Interviewer: The target is a Big-1 domain-containing protein from Gammaproteobacteria: MISTVCVYDGKGRPVKNKKVEISIPGVLSGGMAHGFTDSSGCANISHSARGVAKIYVGGSQVGRFTVPGRTTVTIC

The starting binder is an antibody Fv, numbered sequentially along each chain: VH: EVKLEESGGGLVQPGGSMKLSCAASGFTFRKYAMDWVRQSPEKGLEWVAEIGTKLNNYAIHYAESVKGRFTVSRDDSKSSVYLQMNSLRAEDTGIYYCSGFDFDYWGQGTLVTVSA VL: QVVLTQSPGIMSASPGEKVTITCSASSSVNYIYWFQQKPGTSPKLWIYSTSNLYSGVPARFRGSGSGTSYSLTISRMEAEDAATYYCQQLYLYTTTFGGGTKLEIK

How does it sit?

Designer: Every structure and binding effect here is a model's prediction, with nothing measured. The heavy chain lies along the target strand carrying Q61 and V62, with heavy E50 forming a salt bridge to target R64. The light chain covers the target loop at P25 and G26, the stretch from R50 to V52, and F65 and T66.

Interviewer: What does heavy N56->Y do in CDR-H2?

Designer: It is predicted to impair binding severely. The asparagine rests against target V62, and the mutant cannot be placed reliably. A large ring may not fit beside that strand.

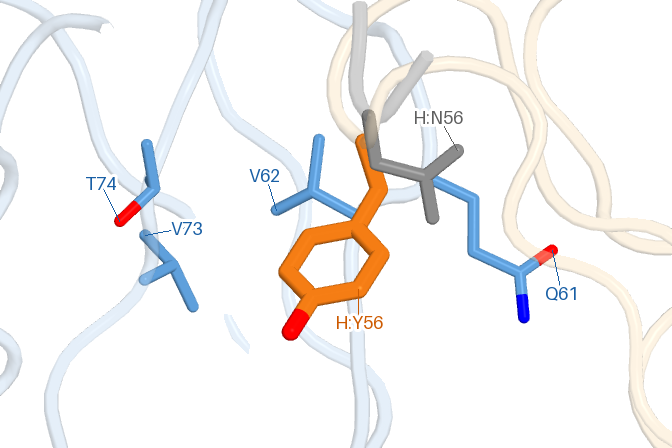
Heavy N56->Y on the earlier pose near target Q61, V62, V73 and T74, with the old side chain gray, the new orange and the target blue. In every panel, a dashed line is a polar contact in that particular model; a bond that most other predictions lack is treated as absent in the text.

Interviewer: And heavy T53->S with light Y48->F?

Designer: The calculation strongly disfavors the pair. Heavy T53, in CDR-H2, touches target Q61 and hydrogen-bonds to its backbone, while light Y48, in the framework, meets target G26. The replacements remove a methyl and a hydroxyl respectively, but the mutant's pose is uncertain and neither can be blamed alone.

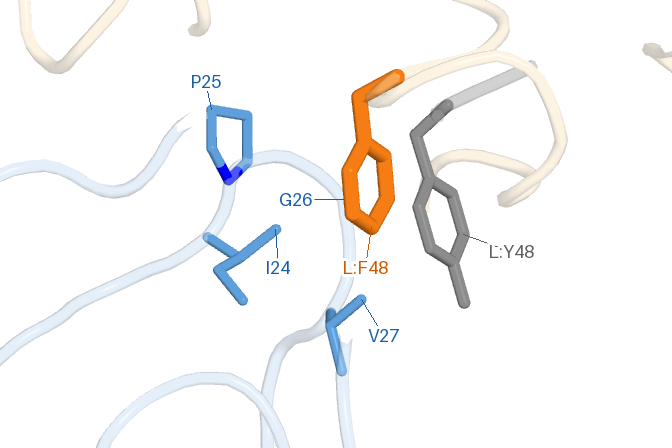
Light Y48->F on the earlier pose, beside target I24 through V27.

Interviewer: What about light Y93->L in CDR-L3?

Designer: Predicted binding is essentially unchanged, so it is not kept. The tyrosine only grazes target R64 and the leucine makes no lasting contact, suggesting there is little to lose.

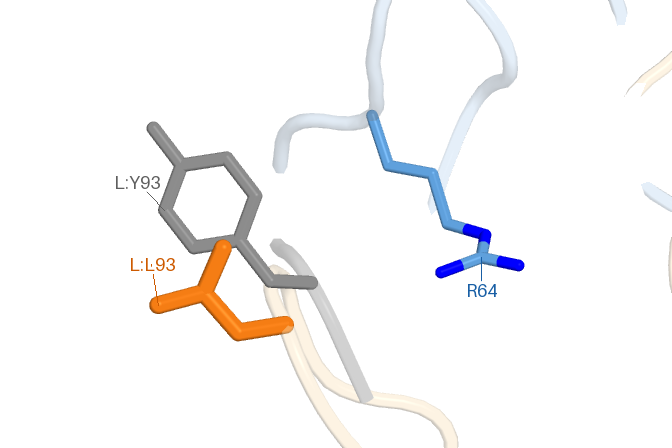
Light Y93->L with target R64.

Interviewer: Suppose heavy T53->L?

Designer: That mutant is a far poorer predicted binder, with no dependable pose. Leucine is bulkier and lacks a hydroxyl to offer the backbone of target Q61, and either difference could matter.

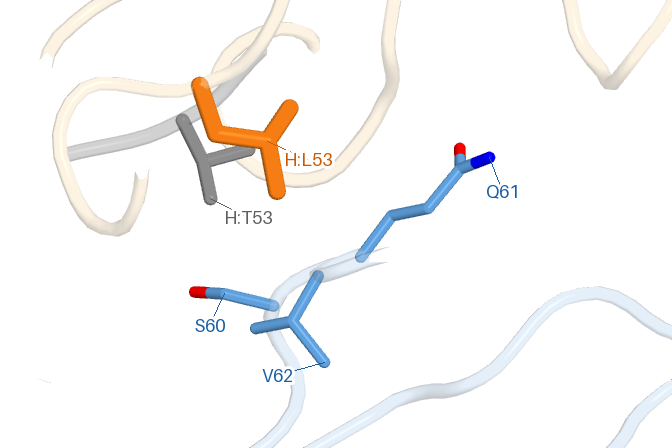
Heavy T53->L beside target S60, Q61 and V62.

Interviewer: How does light Y93->F fare?

Designer: The calculation is indifferent, and the current lead stays. Phenylalanine brushes target R64 as tyrosine does. A hydrogen bond appears between heavy D102 and target Q61, without evident benefit.

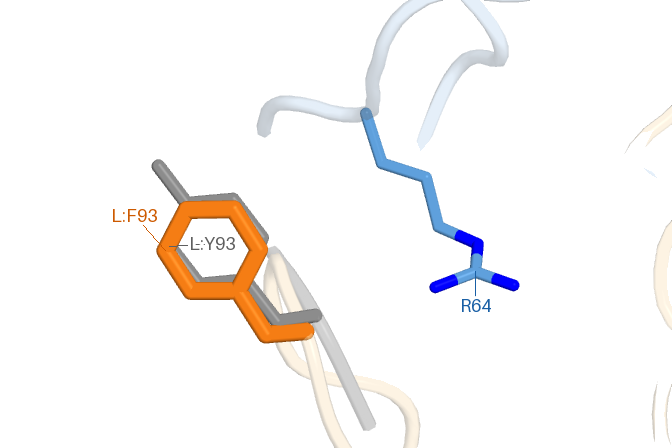
Light Y93->F with target R64.

Interviewer: And light Y33->F, in CDR-L1?

Designer: It is expected to hurt. The tyrosine leans on target P25 and hydrogen-bonds to the backbone of target V52. Keeping the ring's bulk without that bond may be a poor trade, though the mutant's placement is too uncertain to tell.

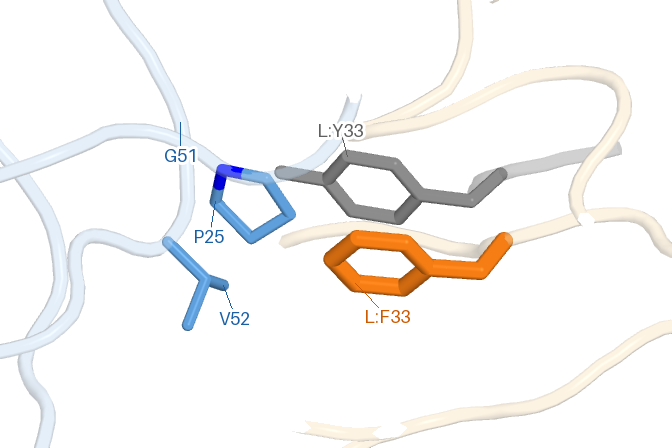
Light Y33->F near target P25, G51 and V52.

Interviewer: What happens with heavy L55->F in CDR-H2?

Designer: The calculation disfavors it. Leucine nestles among target V57, S60, V62 and I75, with a backbone-to-backbone bond to C76. Phenylalanine keeps that bond but trades target I75 for G58. Contacts appear elsewhere, including a salt bridge from heavy D104 to target K54, so the loss is hard to explain. The ring may simply be too large.

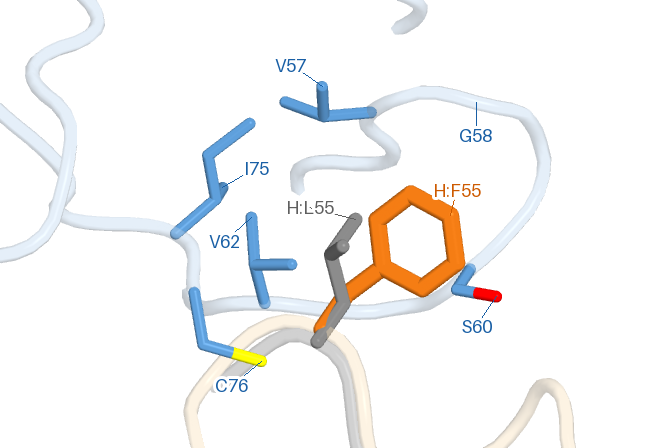
Heavy L55->F among target V57, G58, S60, V62, I75 and C76.

Interviewer: Take heavy N56->Y together with light S49->N.

Designer: This is expected to hurt badly. No trustworthy pose shows what becomes of heavy N56's contact with target V62, or the bond from light S49, in CDR-L2, to target R50's backbone. The heavy replacement is strongly disfavored alone, so we learn little about the light one.

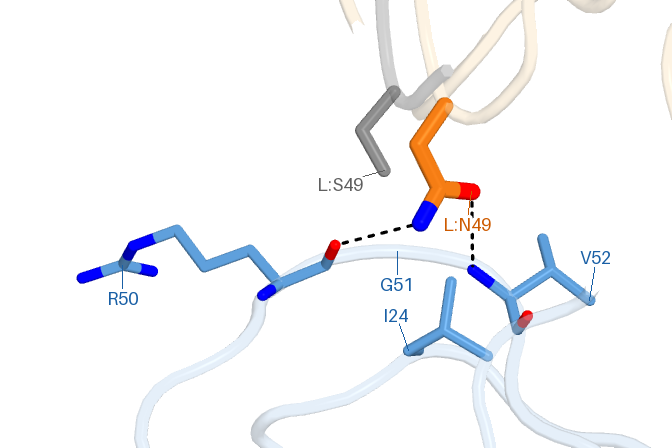
Light S49->N near target I24, R50, G51 and V52.

Interviewer: What of heavy T53->K?

Designer: It is predicted to impair binding greatly, leaving the pose unresolved. Lysine can donate hydrogen bonds, but is probably too long to reproduce threonine's close approach to target Q61.

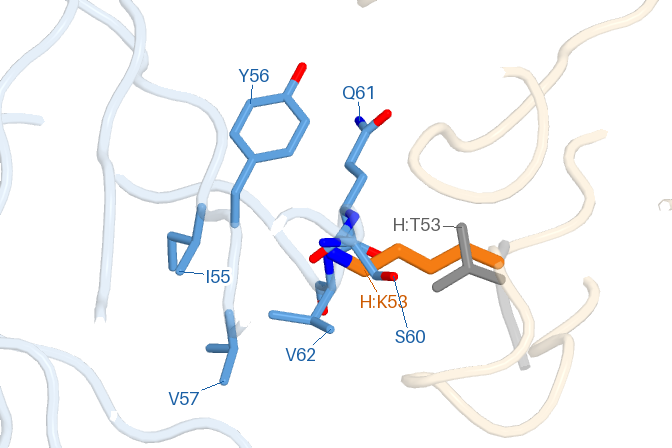
Heavy T53->K on the earlier pose, near target I55 through V57 and S60 through V62.

Interviewer: And light Y91->D in CDR-L3?

Designer: This mutant is a better predicted binder and becomes the current lead. Tyrosine hardly reaches target R64, whereas the aspartate residue hydrogen-bonds to it through its own backbone. Negative charge may suit the arginine's neighborhood, though no salt bridge to the aspartate appears.

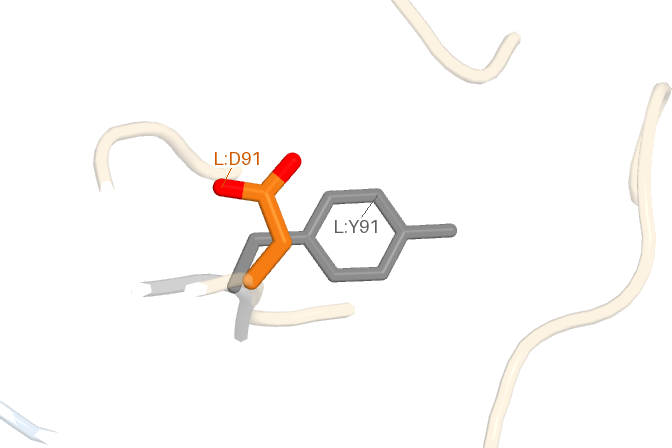
Light Y91->D, with no target residue close enough to draw.

Interviewer: Next door, what about light L90->N?

Designer: It is predicted to impair binding. In the current lead, leucine lies against target V52 and R64, while asparagine only skims R64. A polar amide is probably a poor substitute for a hydrophobic side chain beside valine.

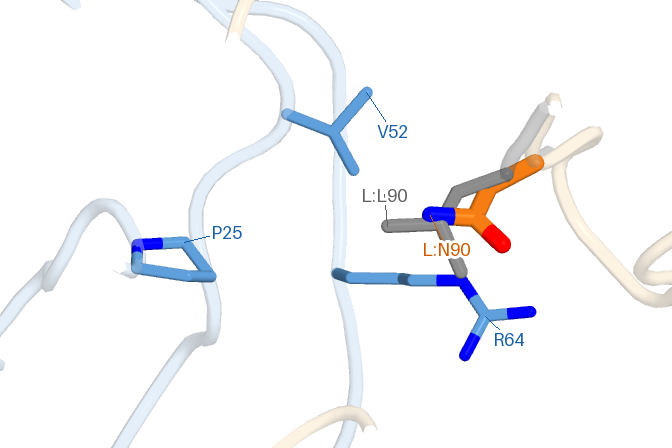
Light L90->N near target P25, V52 and R64.

Interviewer: How about heavy L55->A with light N30->D?

Designer: The calculation favors the pair, and both are carried forward. Heavy A55 gives up the leucine's side-chain contacts but retains the backbone bond to target C76. Light D30, in CDR-L1, still touches target T66 and adds a hydrogen bond to it, while light L92 gains contact with target F65. The credit cannot be divided, but the leucine's packing appears dispensable here.

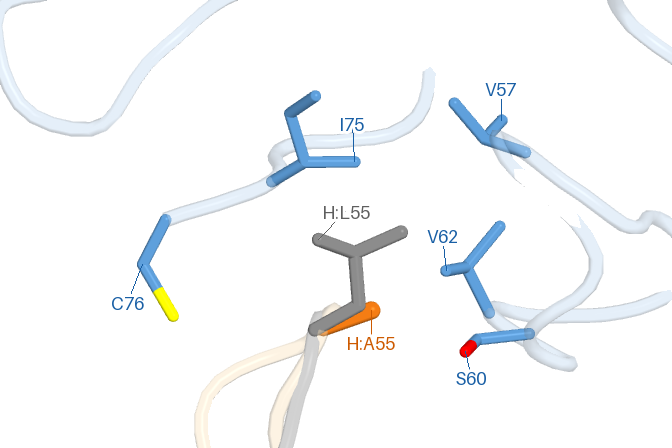
Heavy L55->A near target V57, S60, V62, I75 and C76.

Interviewer: What do light D30->A and light Y31->G do together?

Designer: They make a much poorer predicted binder. Alanine loses the bond to target T66 and touches G51 instead. Glycine abandons the tyrosine's contacts with target R50, G51 and T66. Light Y33, Y48 and S49 also lose contacts, while the heavy chain picks up target G26 and L28. Stripping both side chains may unseat the light chain.

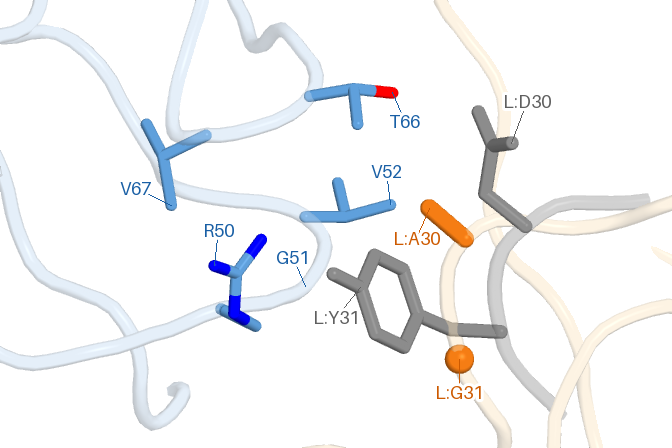
Light D30->A and Y31->G near target R50, G51, V52, T66 and V67.

Interviewer: And heavy Y32->V with heavy T53->S?

Designer: The combination is expected to hurt. Heavy Y32, in CDR-H1, lies against target Y56, whereas valine merely grazes target Q61. Serine keeps the bond to Q61's backbone but loses threonine's packing, and light Y48 leaves target G26. Either smaller side chain could be responsible.

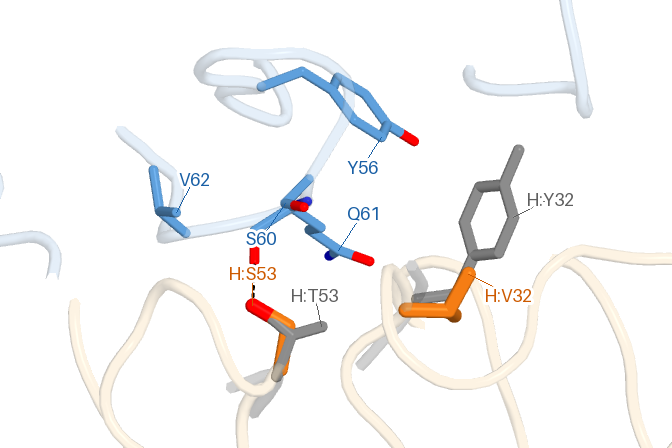
Heavy Y32->V and T53->S beside target Y56, S60, Q61 and V62.

Interviewer: What does light L92->F bring to CDR-L3?

Designer: Predicted binding stays about level, so leucine remains. The contact moves from target F65 to R64, apparently an even exchange.

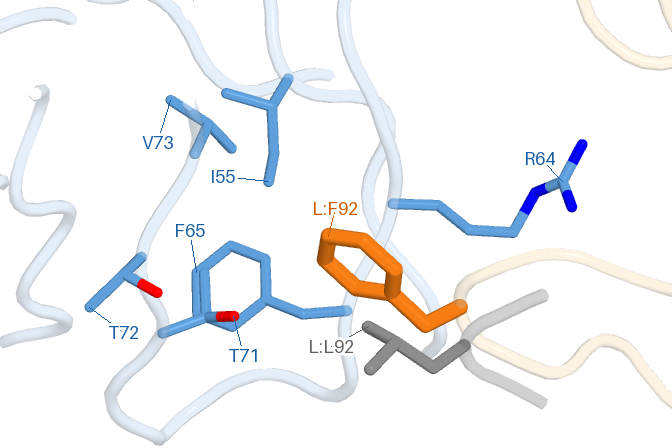
Light L92->F near target I55, R64, F65 and T71 through V73.

Interviewer: And light Y33->I?

Designer: It is predicted to improve binding and becomes the current lead. Tyrosine's contact and hydrogen bond with target V52 give way to isoleucine against target P25. Heavy K31 gains a bond to target G58's backbone, light D30 shifts from target T66 to R50 and G51, and heavy F101 loses its bond to target K54. The tyrosine's hydroxyl thus seems dispensable, and a smaller aliphatic group may let the interface resettle as phenylalanine cannot.

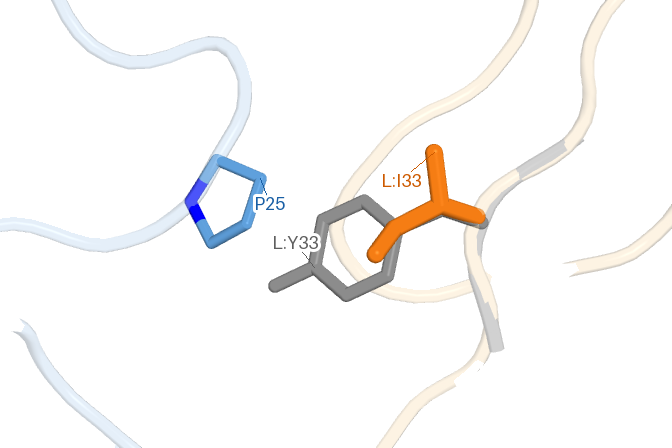
Light Y33->I beside target P25, with the old binder laid onto the new pose.

Interviewer: What about heavy Y32->S?

Designer: That is a poorer predicted binder. The ring now touches target S29 and Y56, while serine scarcely reaches target Q61. CDR-H3 gains contacts with target V27, K54 and Y56, but light Y48 loses target G26. The ring's broad surface seems hard to replace.

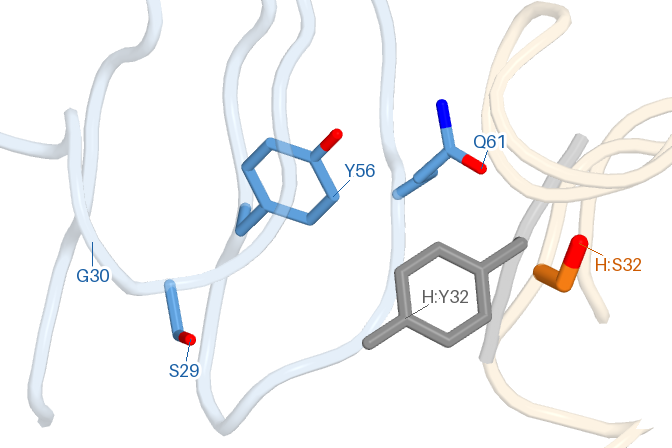
Heavy Y32->S near target S29, G30, Y56 and Q61.

Interviewer: And heavy A33->T in CDR-H1?

Designer: It is disfavored by the calculation. The residue's backbone bond to target Q61 survives, but light I33 loses target P25, while heavy D102 and light Y48 gain target L28 and V27 respectively. The branched side chain may nudge the binder out of position.

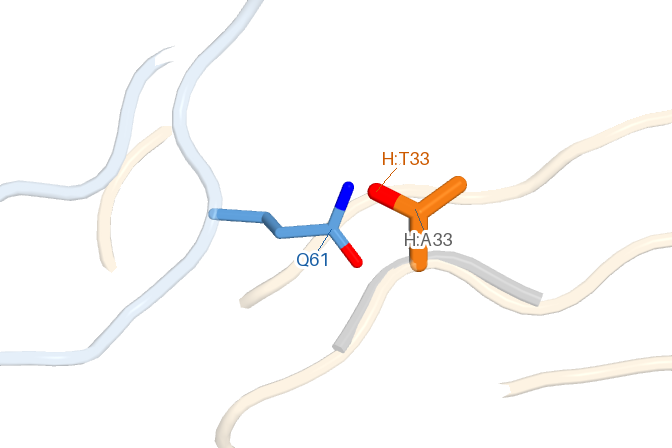
Heavy A33->T beside target Q61.

Interviewer: Which design comes out best overall?

Designer: The one combining heavy L55->A with light N30->D, Y33->I and Y91->D. It is a far better predicted binder than the start, with a confidently modelled interface: VH: EVKLEESGGGLVQPGGSMKLSCAASGFTFRKYAMDWVRQSPEKGLEWVAEIGTKANNYAIHYAESVKGRFTVSRDDSKSSVYLQMNSLRAEDTGIYYCSGFDFDYWGQGTLVTVSA VL: QVVLTQSPGIMSASPGEKVTITCSASSSVDYIIWFQQKPGTSPKLWIYSTSNLYSGVPARFRGSGSGTSYSLTISRMEAEDAATYYCQQLDLYTTTFGGGTKLEIK

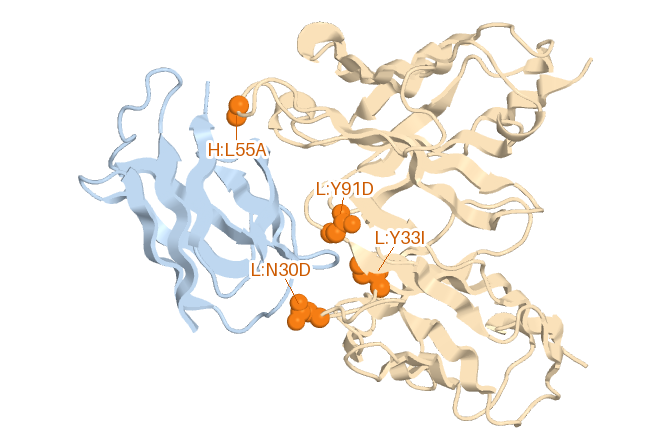
The final complex, target pale blue and binder pale orange, with side chains that differ from the start as orange spheres.

Interviewer: So what does this target want from a binder?

Designer: The predictions favor a close fit along the target's Q61 strand, with hydrogen bonds from heavy K31, A33, T53 and N56. That means alanine at heavy 33, threonine at 53 and a compact residue at 56. Alanine suffices at heavy 55, whose backbone holds target C76, and an aromatic at heavy 32 covers target Y56.

Acidic residues meet the target's basic ones: heavy E50 pairs with R64 and heavy D102 with K54, though neither is varied here. Light D91 bonds to target R64 through its backbone, and light D30 lies by target R50. Around target P25 and V52, the predictions favor hydrophobic surface from light I33 and L90, alongside light Y31 and Y48. Light 92 and 93 tolerate the hydrophobic replacements tried.

They argue against extra bulk at heavy 33, 53, 55 and 56, a small residue at heavy 32, phenylalanine at light 33, a polar amide at light 90, and stripping light 30 and 31 together.